# Reading swaps in a minibinder against a DUF2087 protein

The surface this binder covers, on a DUF2087 domain-containing protein from Enterococcus, has two main parts. One is a helix rich in nonpolar side chains. The other is a more polar patch of charged residues and exposed loop backbone. The binder is a three-helix minibinder of 68 residues.

Target sequence: MEISTSAVRNQRFKLKEKERQATQFLSVMSLLKNGHDWQVHRGATMIDERYQIHEEERQHVCDTYFDEQGRLKQLPSKEKRKIIVLQKLSQLFDFQKNYSERAVNDLLKMKVDDYVTVRRYLIEYGFFRRTKDGATYWRQG

Starting binder: SREEFIRAYLSRYNIVYRFVYSLMKSKKEREAFAREYERLENLILKTGDVKKYGDEMVELFIEAFLAQ

Co-folded model of the target and the binder:
């Protein structure tokens, strides 16, 4: 059986993507060993490289999913778009501040109808952490 | 404070968590990964043993990445 040129190109793309991900994985794992900021030495933001989000794409997603008042119209189903939306919503919060669950809900309500789902996603996608009992939330850098 | 130190220590682990989480396509895999990360994080916050449970987080990240 002869393998098509298209099948060979697709396999090559997949292998190159795995190499890129492995390089990125080793890069982020090095942060745990050395204790200093490798991102300064590389000159690129971690979020842009991890998600491969260009600023134009970010702006298009934000224009699509947020209205003129800055309210979220709907939560995207595609993972990359969901991450962009969650990152933008995380900006409602200060890094140096603790929040009760009610305080998180009150701030999210200003921009989101289904704030319970978004609050859970902020935790799951790693933009927020919380204590086991849910008493305290904080934005994780 | 102790809490500020632990949270600063964990910020680098959370960078790795976000990276690995973003690679996962299976909802069940993501939920299991998130649960185990949260379990280890809670143990660090409770006990202060950042080395022991940080090492377990490294194992978690490697296993999760290799499964992708």
């Amino acid at each position: 059986m002869e393998i098509s040129t298209s099948a060979v190109r697709n396999q090559r793309f997949k292998l190159k993507e795995k190499e890129r991900q492995a390089t990125q994985f080793l890069s982020v794992m090095s942060l745990l060993k050395n204790g200093h900021d490798w991102q300064v030495h590389r000159g690129a933001t971690m979020i842009d490289e991890r998600y491969q989000i260009h600023e134009e794409e970010r702006q298009h997603v934000c224009d699509t999913y947020f209205d003129e008042q800055g309210r979220l119209k709907q939560l995207p189903s595609k993972e990359k778009r969901k991450i962009i939306v969650l990152q933008k919503l995380s900006q409602l919060f200060d890094f140096q501040k603790n929040y009760s669950e009610r305080a998180v809900n009150d701030l999210l309500k200003m921009k989101v109808d289904d704030y319970v789902t978004v609050r859970r996603y902020l935790i799951e996608y790693g933009f927020f952490r919380r204590t086991k009992d849910g008493a305290t939330y904080w934005r994780q850098g | 404070s102790r809490e500020e130190f632990i949270r600063a220590y964990l910020s680098r682990y959370n960078i790795v968590y976000r990276f690995v989480y973003s690679l996962m396509k299976s909802k069940k895999e993501r939920e299991a990964f998130a649960r185990e990360y949260e379990r280890l994080e809670n143990l660090i916050l409770k006990t202060g043993d950042v080395k022991k449970y940080g090492d377990e987080m490294v194992e978690l990240f490697i296993e999760a990445f290799l499964a992708q």

All structures here are predicted, and every binding outcome is computed from them rather than measured. Each mutant is built on the best design so far, called the template, and compared with it. Residues belong to the binder unless marked as the target's.

## Mutant 1

Problem: Does L23→I + E38→K + L45→I + F65→D leave binding intact?

Solution: No, predicted binding is severely impaired. In the template, F65 rests against target Q21, A22 and F25, and E38 lies near target R129. Aspartate may spoil the aromatic packing and lysine may repel the arginine, but the mutant has no reliable pose to check.

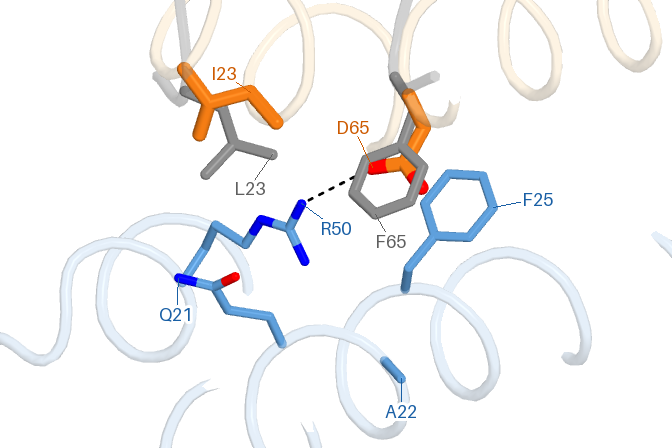
F65→D and L23→I near target Q21, A22 and F25, with old side chains gray, new ones orange and target residues blue. Dashes in these pictures mark polar contacts in a single prediction; a bond that most other predictions lack is treated as absent in the text.

## Mutant 2

Problem: Is V16→Y + R18→H + Y21→L + F65→W going to bind the target worse?

Solution: Yes, far worse in the prediction. All four positions touch the target in the template, with R18 hydrogen bonding to the backbone of target G126, Q140 and G141. Histidine probably cannot match that reach, though the mutant's placement is uncertain and no swap is isolated.

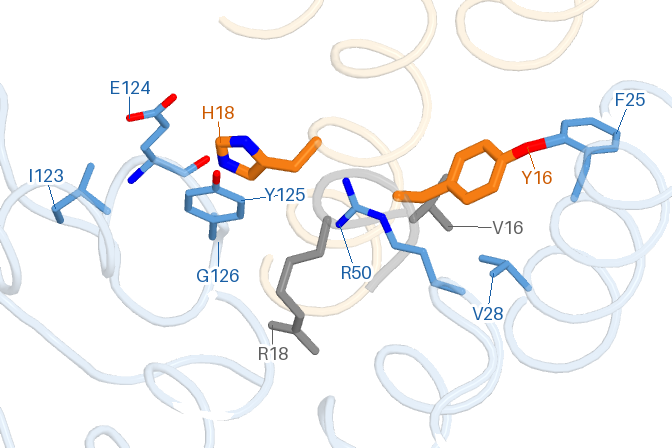
R18→H and V16→Y with target F25, V28, Y125 and G126.

## Mutant 3

Problem: I need a binder at least as good as the template. Does Y13→W clear that bar?

Solution: No, it is predicted to fall far short. Tryptophan keeps tyrosine's contact with target L32 and adds target M29, but V16 loses both and I15 loses target L31. The larger ring seems to displace its neighbors from the nonpolar helix.

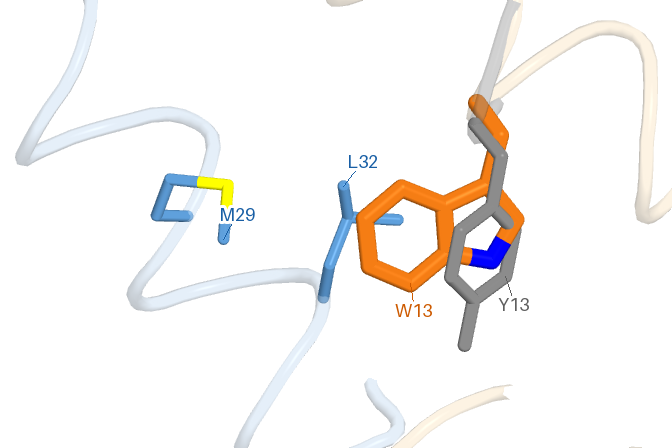
Y13→W beside target M29 and L32.

## Mutant 4

Problem: Can I order L10→I + R30→L + E41→D + L45→N without worrying about losing binding?

Solution: No, binding is expected to drop sharply. The template has salt bridges from R30 to target E79 and from E41 to target R129. Leucine cannot form the first, and the shorter aspartate may miss the second, but no dependable pose confirms this explanation.

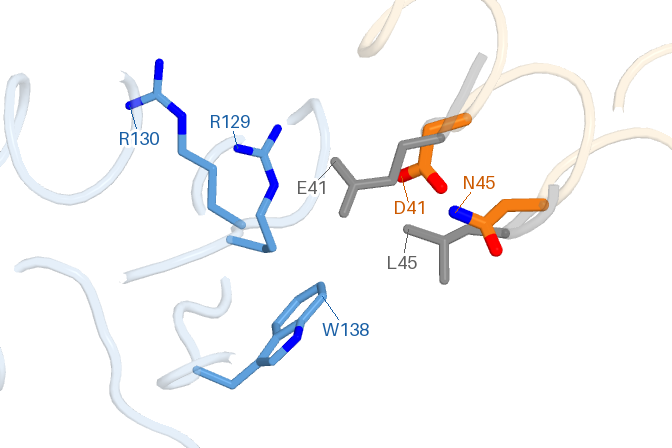
E41→D and L45→N, overlaid on the template's pose, near target R129, R130 and W138.

## Mutant 5

Problem: True or false: L23→H would outperform the template in binding the target.

Solution: True, it is predicted to outperform it. Both side chains lie against target Q21, so the contacts do not explain the gain, although polar histidine may better suit a glutamine neighbor. This mutant becomes the template.

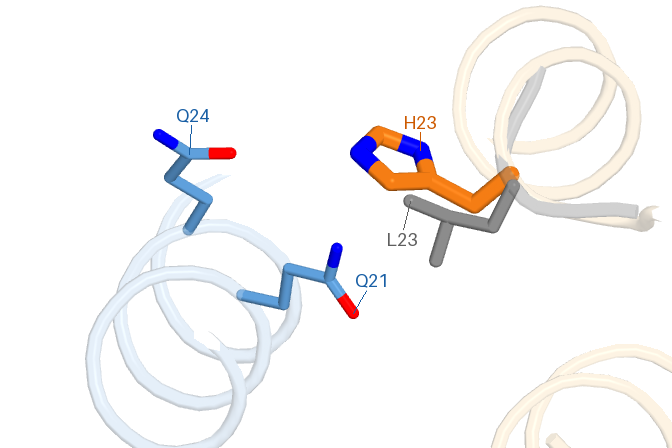
L23→H beside target Q21 and Q24.

## Mutant 6

Problem: How does binding shift, if at all, with K27→E + A34→M + E38→Q + N42→D?

Solution: Predicted binding shifts upward. M34 reaches target E124, which alanine did not. Q38 settles against target R129, and D42 forms a salt bridge with that arginine, while Y37 loses touch with it. Position 27 stays off the interface. Closer engagement of the polar patch by helix 2 plausibly helps, and all four swaps are carried forward.

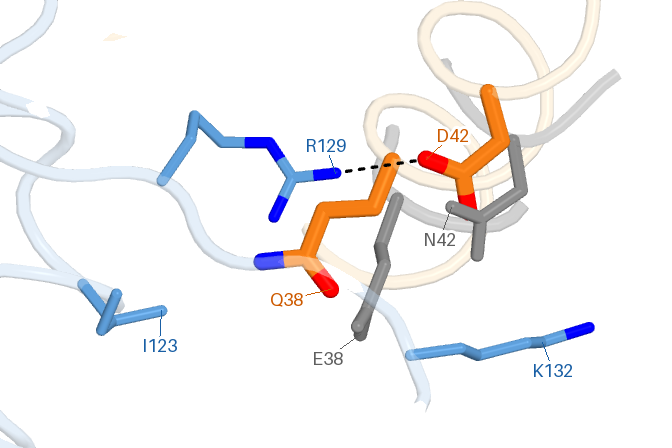
E38→Q and N42→D with target I123, R129 and K132.

## Mutant 7

Problem: Does F5→E + V16→P + R35→E + Y37→F leave binding intact?

Solution: Yes, and predicted binding improves. Of these positions, only 16 steadily touches the target: proline keeps valine's contacts with target V28 and L32 and adds target M29. Proline often disturbs helices, but here it may adjust helix 1 usefully, since I15, R18 and S22 gain contacts. Credit cannot be divided, and all four swaps enter the template.

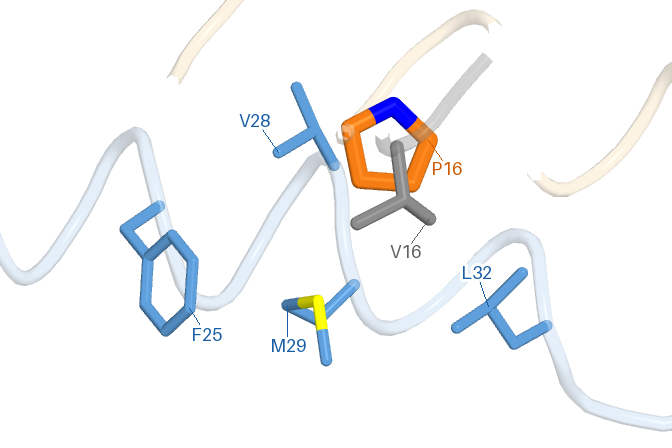
V16→P against target F25, V28, M29 and L32.

## Mutant 8

Problem: Is I15→L going to bind the target worse?

Solution: No, about equally in the prediction. Leucine keeps target V28 and M46 and trades target L31 for Y51, suggesting that either nonpolar shape fits. The template keeps I15.

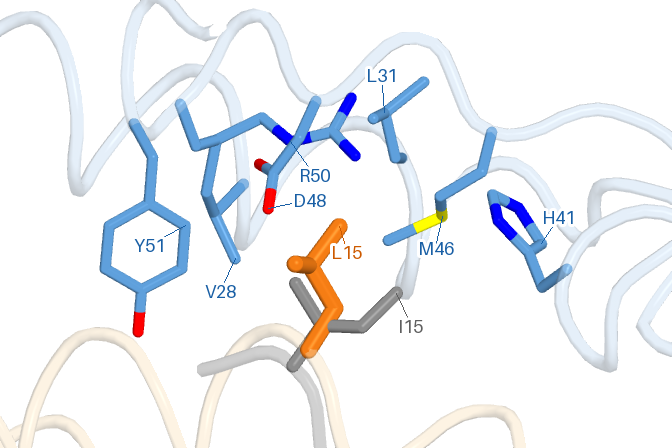
I15→L among target V28, L31, M46 and Y51.

## Mutant 9

Problem: I need to at least match the template. Does R12→H + R18→M + F19→K + I62→L manage that?

Solution: No, computed binding falls far short. Methionine loses R18's hydrogen bonds to the target backbone. K19 hydrogen bonds to target Q24 and S27 but gives up target F25, and H12 leaves target L32 and W38 for G35. L62 adds target M29, yet the new contacts apparently cannot offset the losses.

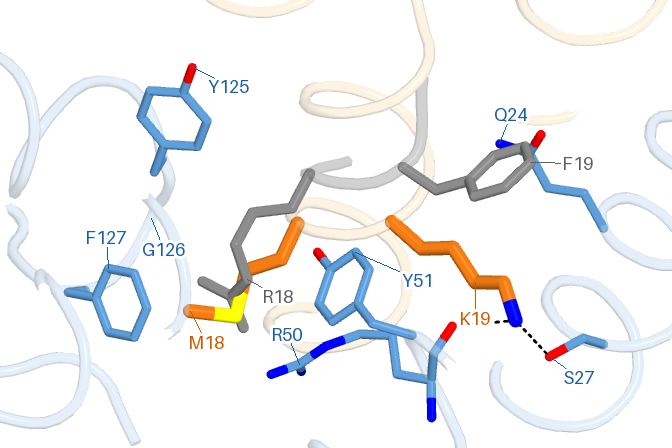
R18→M and F19→K with target Q24, S27, G126 and F127.

## Mutant 10

Problem: Can I order A8→S + I15→L + M34→A + D42→N without fear of losing binding?

Solution: No, a large drop is predicted. Alanine no longer reaches target E124, and neutral N42 loses the salt bridge to target R129. Because I15→L was tolerated alone and A8 only grazes the target, the helix 2 swaps are the likelier causes.

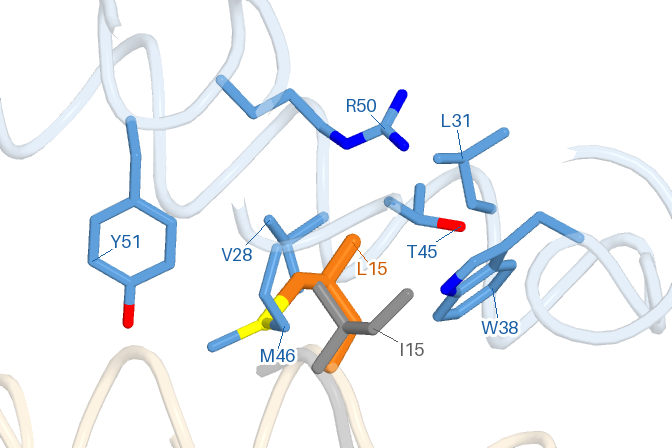
I15→L near target V28, L31, W38 and M46.

## Mutant 11

Problem: True or false: L10→Q + R12→K + R18→I + Q38→E would outperform the template.

Solution: False, it is predicted to underperform badly. In the template, R12 leans on target L32 and W38, and Q38 on target R129. Isoleucine's side chain cannot replace R18's hydrogen bonds, a plausible cause that stays unconfirmed without a trustworthy pose.

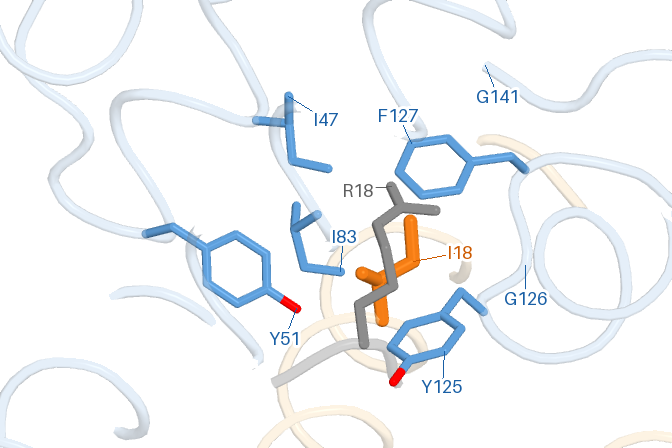
R18→I with target Y125, G126, F127 and G141.

## Mutant 12

Problem: Which way, if any, does binding move with I15→L + P16→V + M34→A + D42→N?

Solution: Modelled binding moves steeply downward. Valine touches the same target residues as proline, but L15 shifts to target A44 and I47. As in mutant 10, position 34 loses target E124 and position 42 its bridge to target R129, strengthening the suspicion that this pair matters.

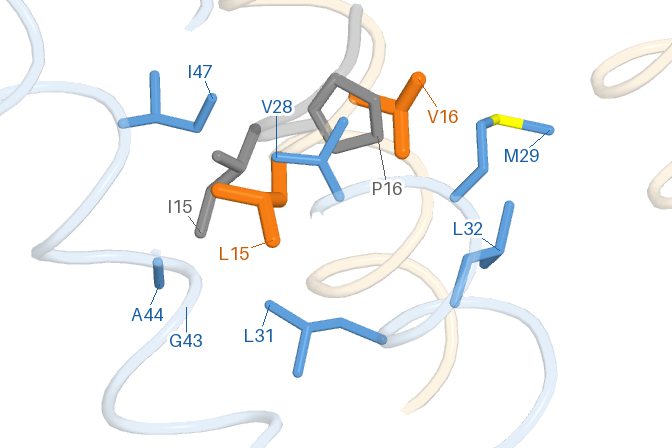
I15→L and P16→V with target V28, M29, L32, A44 and I47.

## Mutant 13

Problem: Does Q38→Y leave binding intact?

Solution: No, it impairs predicted binding. Tyrosine stays against target R129 and even adds a hydrogen bond to the backbone of target I123, so the contacts leave the decline unexplained.

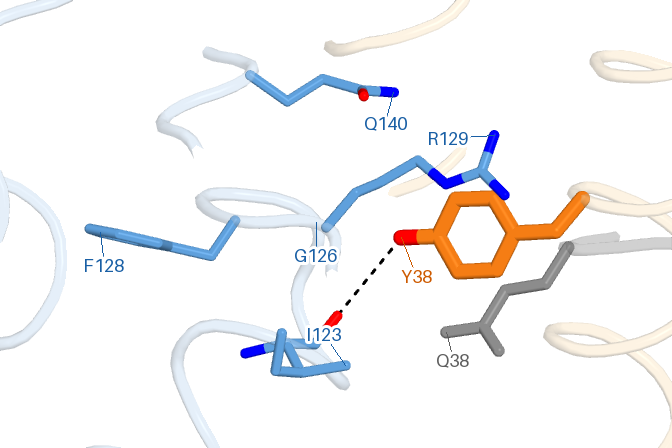
Q38→Y beside target I123 and R129.

## Mutant 14

Problem: Is A8→R going to bind the target worse?

Solution: No, predicted binding is about equal. Alanine only brushes target W38 and R42, and arginine only brushes target Q96, which suggests a peripheral position. The template keeps A8.

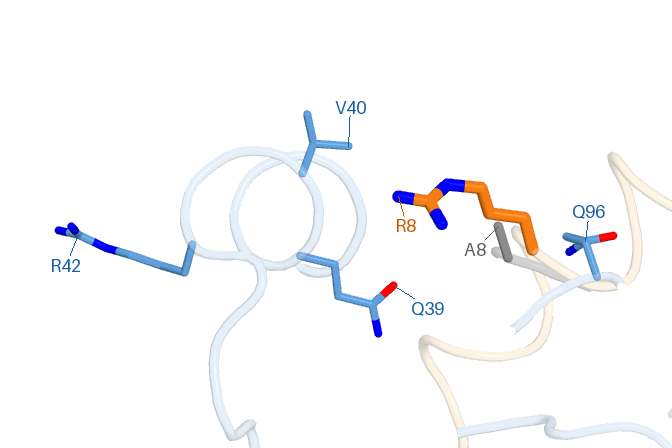
A8→R near target R42 and Q96.

## Mutant 15

Problem: I need a binder no weaker than the template. Does Q38→V qualify?

Solution: No, it is predicted to miss by a wide margin. Valine still touches target R129, so the contacts give no clear cause. Its short, branched side chain may suit both the helix and the charged neighbor less well than glutamine does.

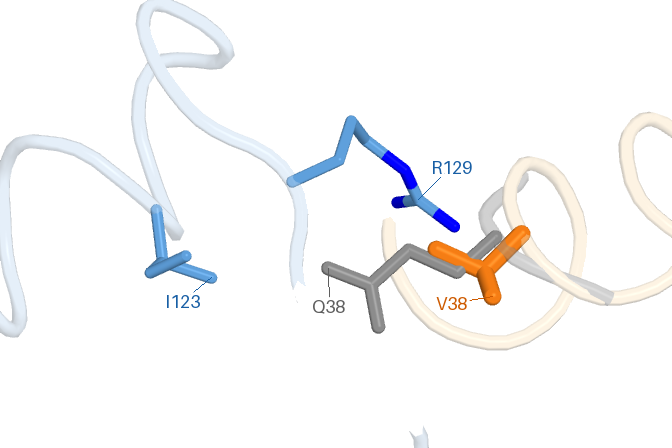
Q38→V beside target I123 and R129.

## Mutant 16

Problem: Can I order F19→Y without worrying about losing binding?

Solution: Yes, binding is expected to hold steady. The ring stays against target Q24, F25 and V28, and tyrosine adds hydrogen bonds to target Q21 and Q24. These may merely repay the cost of removing its hydroxyl from water. The template keeps F19.

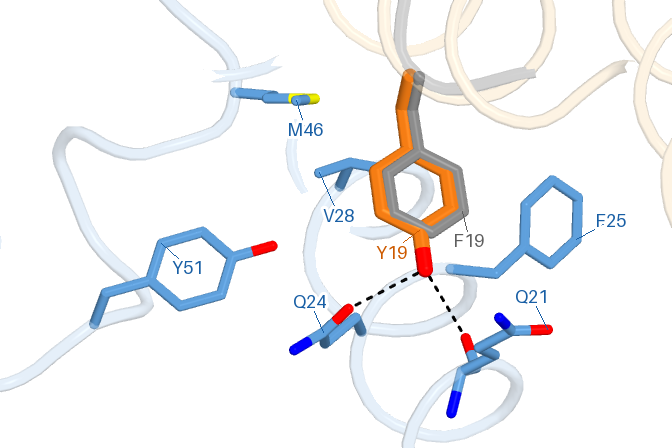
F19→Y among target Q21, Q24, F25 and V28.

## Mutant 17

Problem: True or false: Y13→F + M34→R + Q38→F + F61→N would outperform the template.

Solution: False, it is predicted to underperform. Positions 13, 34 and 38 keep their partners, but N61 gives up nearly all of F61's contact with target F25 and M29. That loss may contribute, as may the ring at 38, given mutant 13.

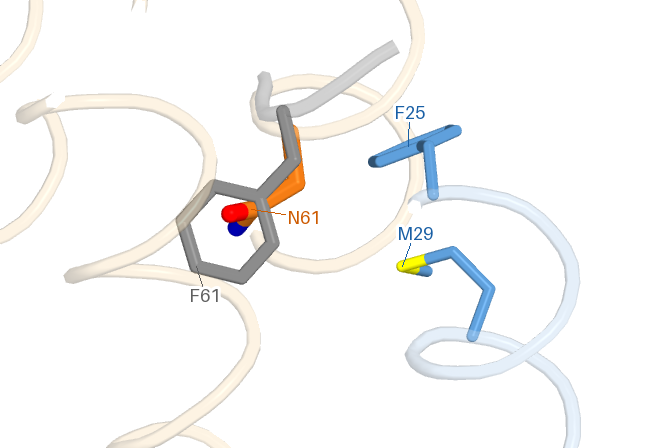
F61→N facing target F25 and M29.

## Mutant 18

Problem: How does binding shift, if at all, with A8→E + Y17→F + S22→G + R30→I?

Solution: It shifts far downward in the prediction. In the template, Y17 hydrogen bonds to the backbone of target E124, while S22 and R30 engage target E79. The swaps remove those polar groups, and glycine may loosen helix 1, but no convincing pose emerges to test either idea.

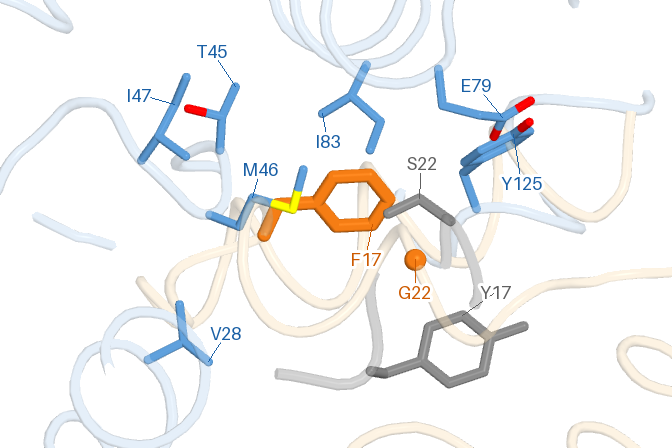
Y17→F and S22→G, overlaid on the template's pose, near target E79, I83 and Y125.

## What this target wants

The best design is mutant 7, which also carries the swaps of mutants 5 and 6. It is predicted to bind far better than the starting binder, with a confidently modelled interface.

Final binder: SREEEIRAYLSRYNIPYRFVYSHMKSEKEREAFMEEFQRLEDLILKTGDVKKYGDEMVELFIEAFLAQ

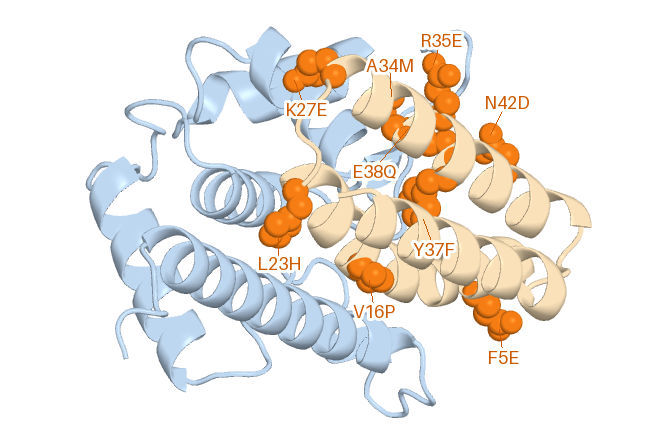
The final complex, with the target pale blue, the binder pale orange and side chains that differ from the start as orange spheres.

Along the target's nonpolar helix, from F25 to L32, the predictions favor hydrophobic side chains of the right size: tyrosine at 13, isoleucine or leucine at 15, compact proline at 16 and phenylalanine or tyrosine at 19, backed by F61 and F65. Nearby, histidine is preferred to leucine at 23.

At the polar patch, they favor Y17 and R18 bonding to the target backbone, R30 pairing with target E79, M34 reaching target E124, and Q38 with acidic E41 and D42 around target R129. Only the preferences at 13, 15, 19, 23 and 38 rest on single swaps; the others are inferred from groups.

The predictions argue against tryptophan at 13, valine or tyrosine at 38, and combinations that remove R18, R30, the M34 and D42 pair or the rings at 61 and 65. An added hydrogen bond does not by itself ensure better predicted binding.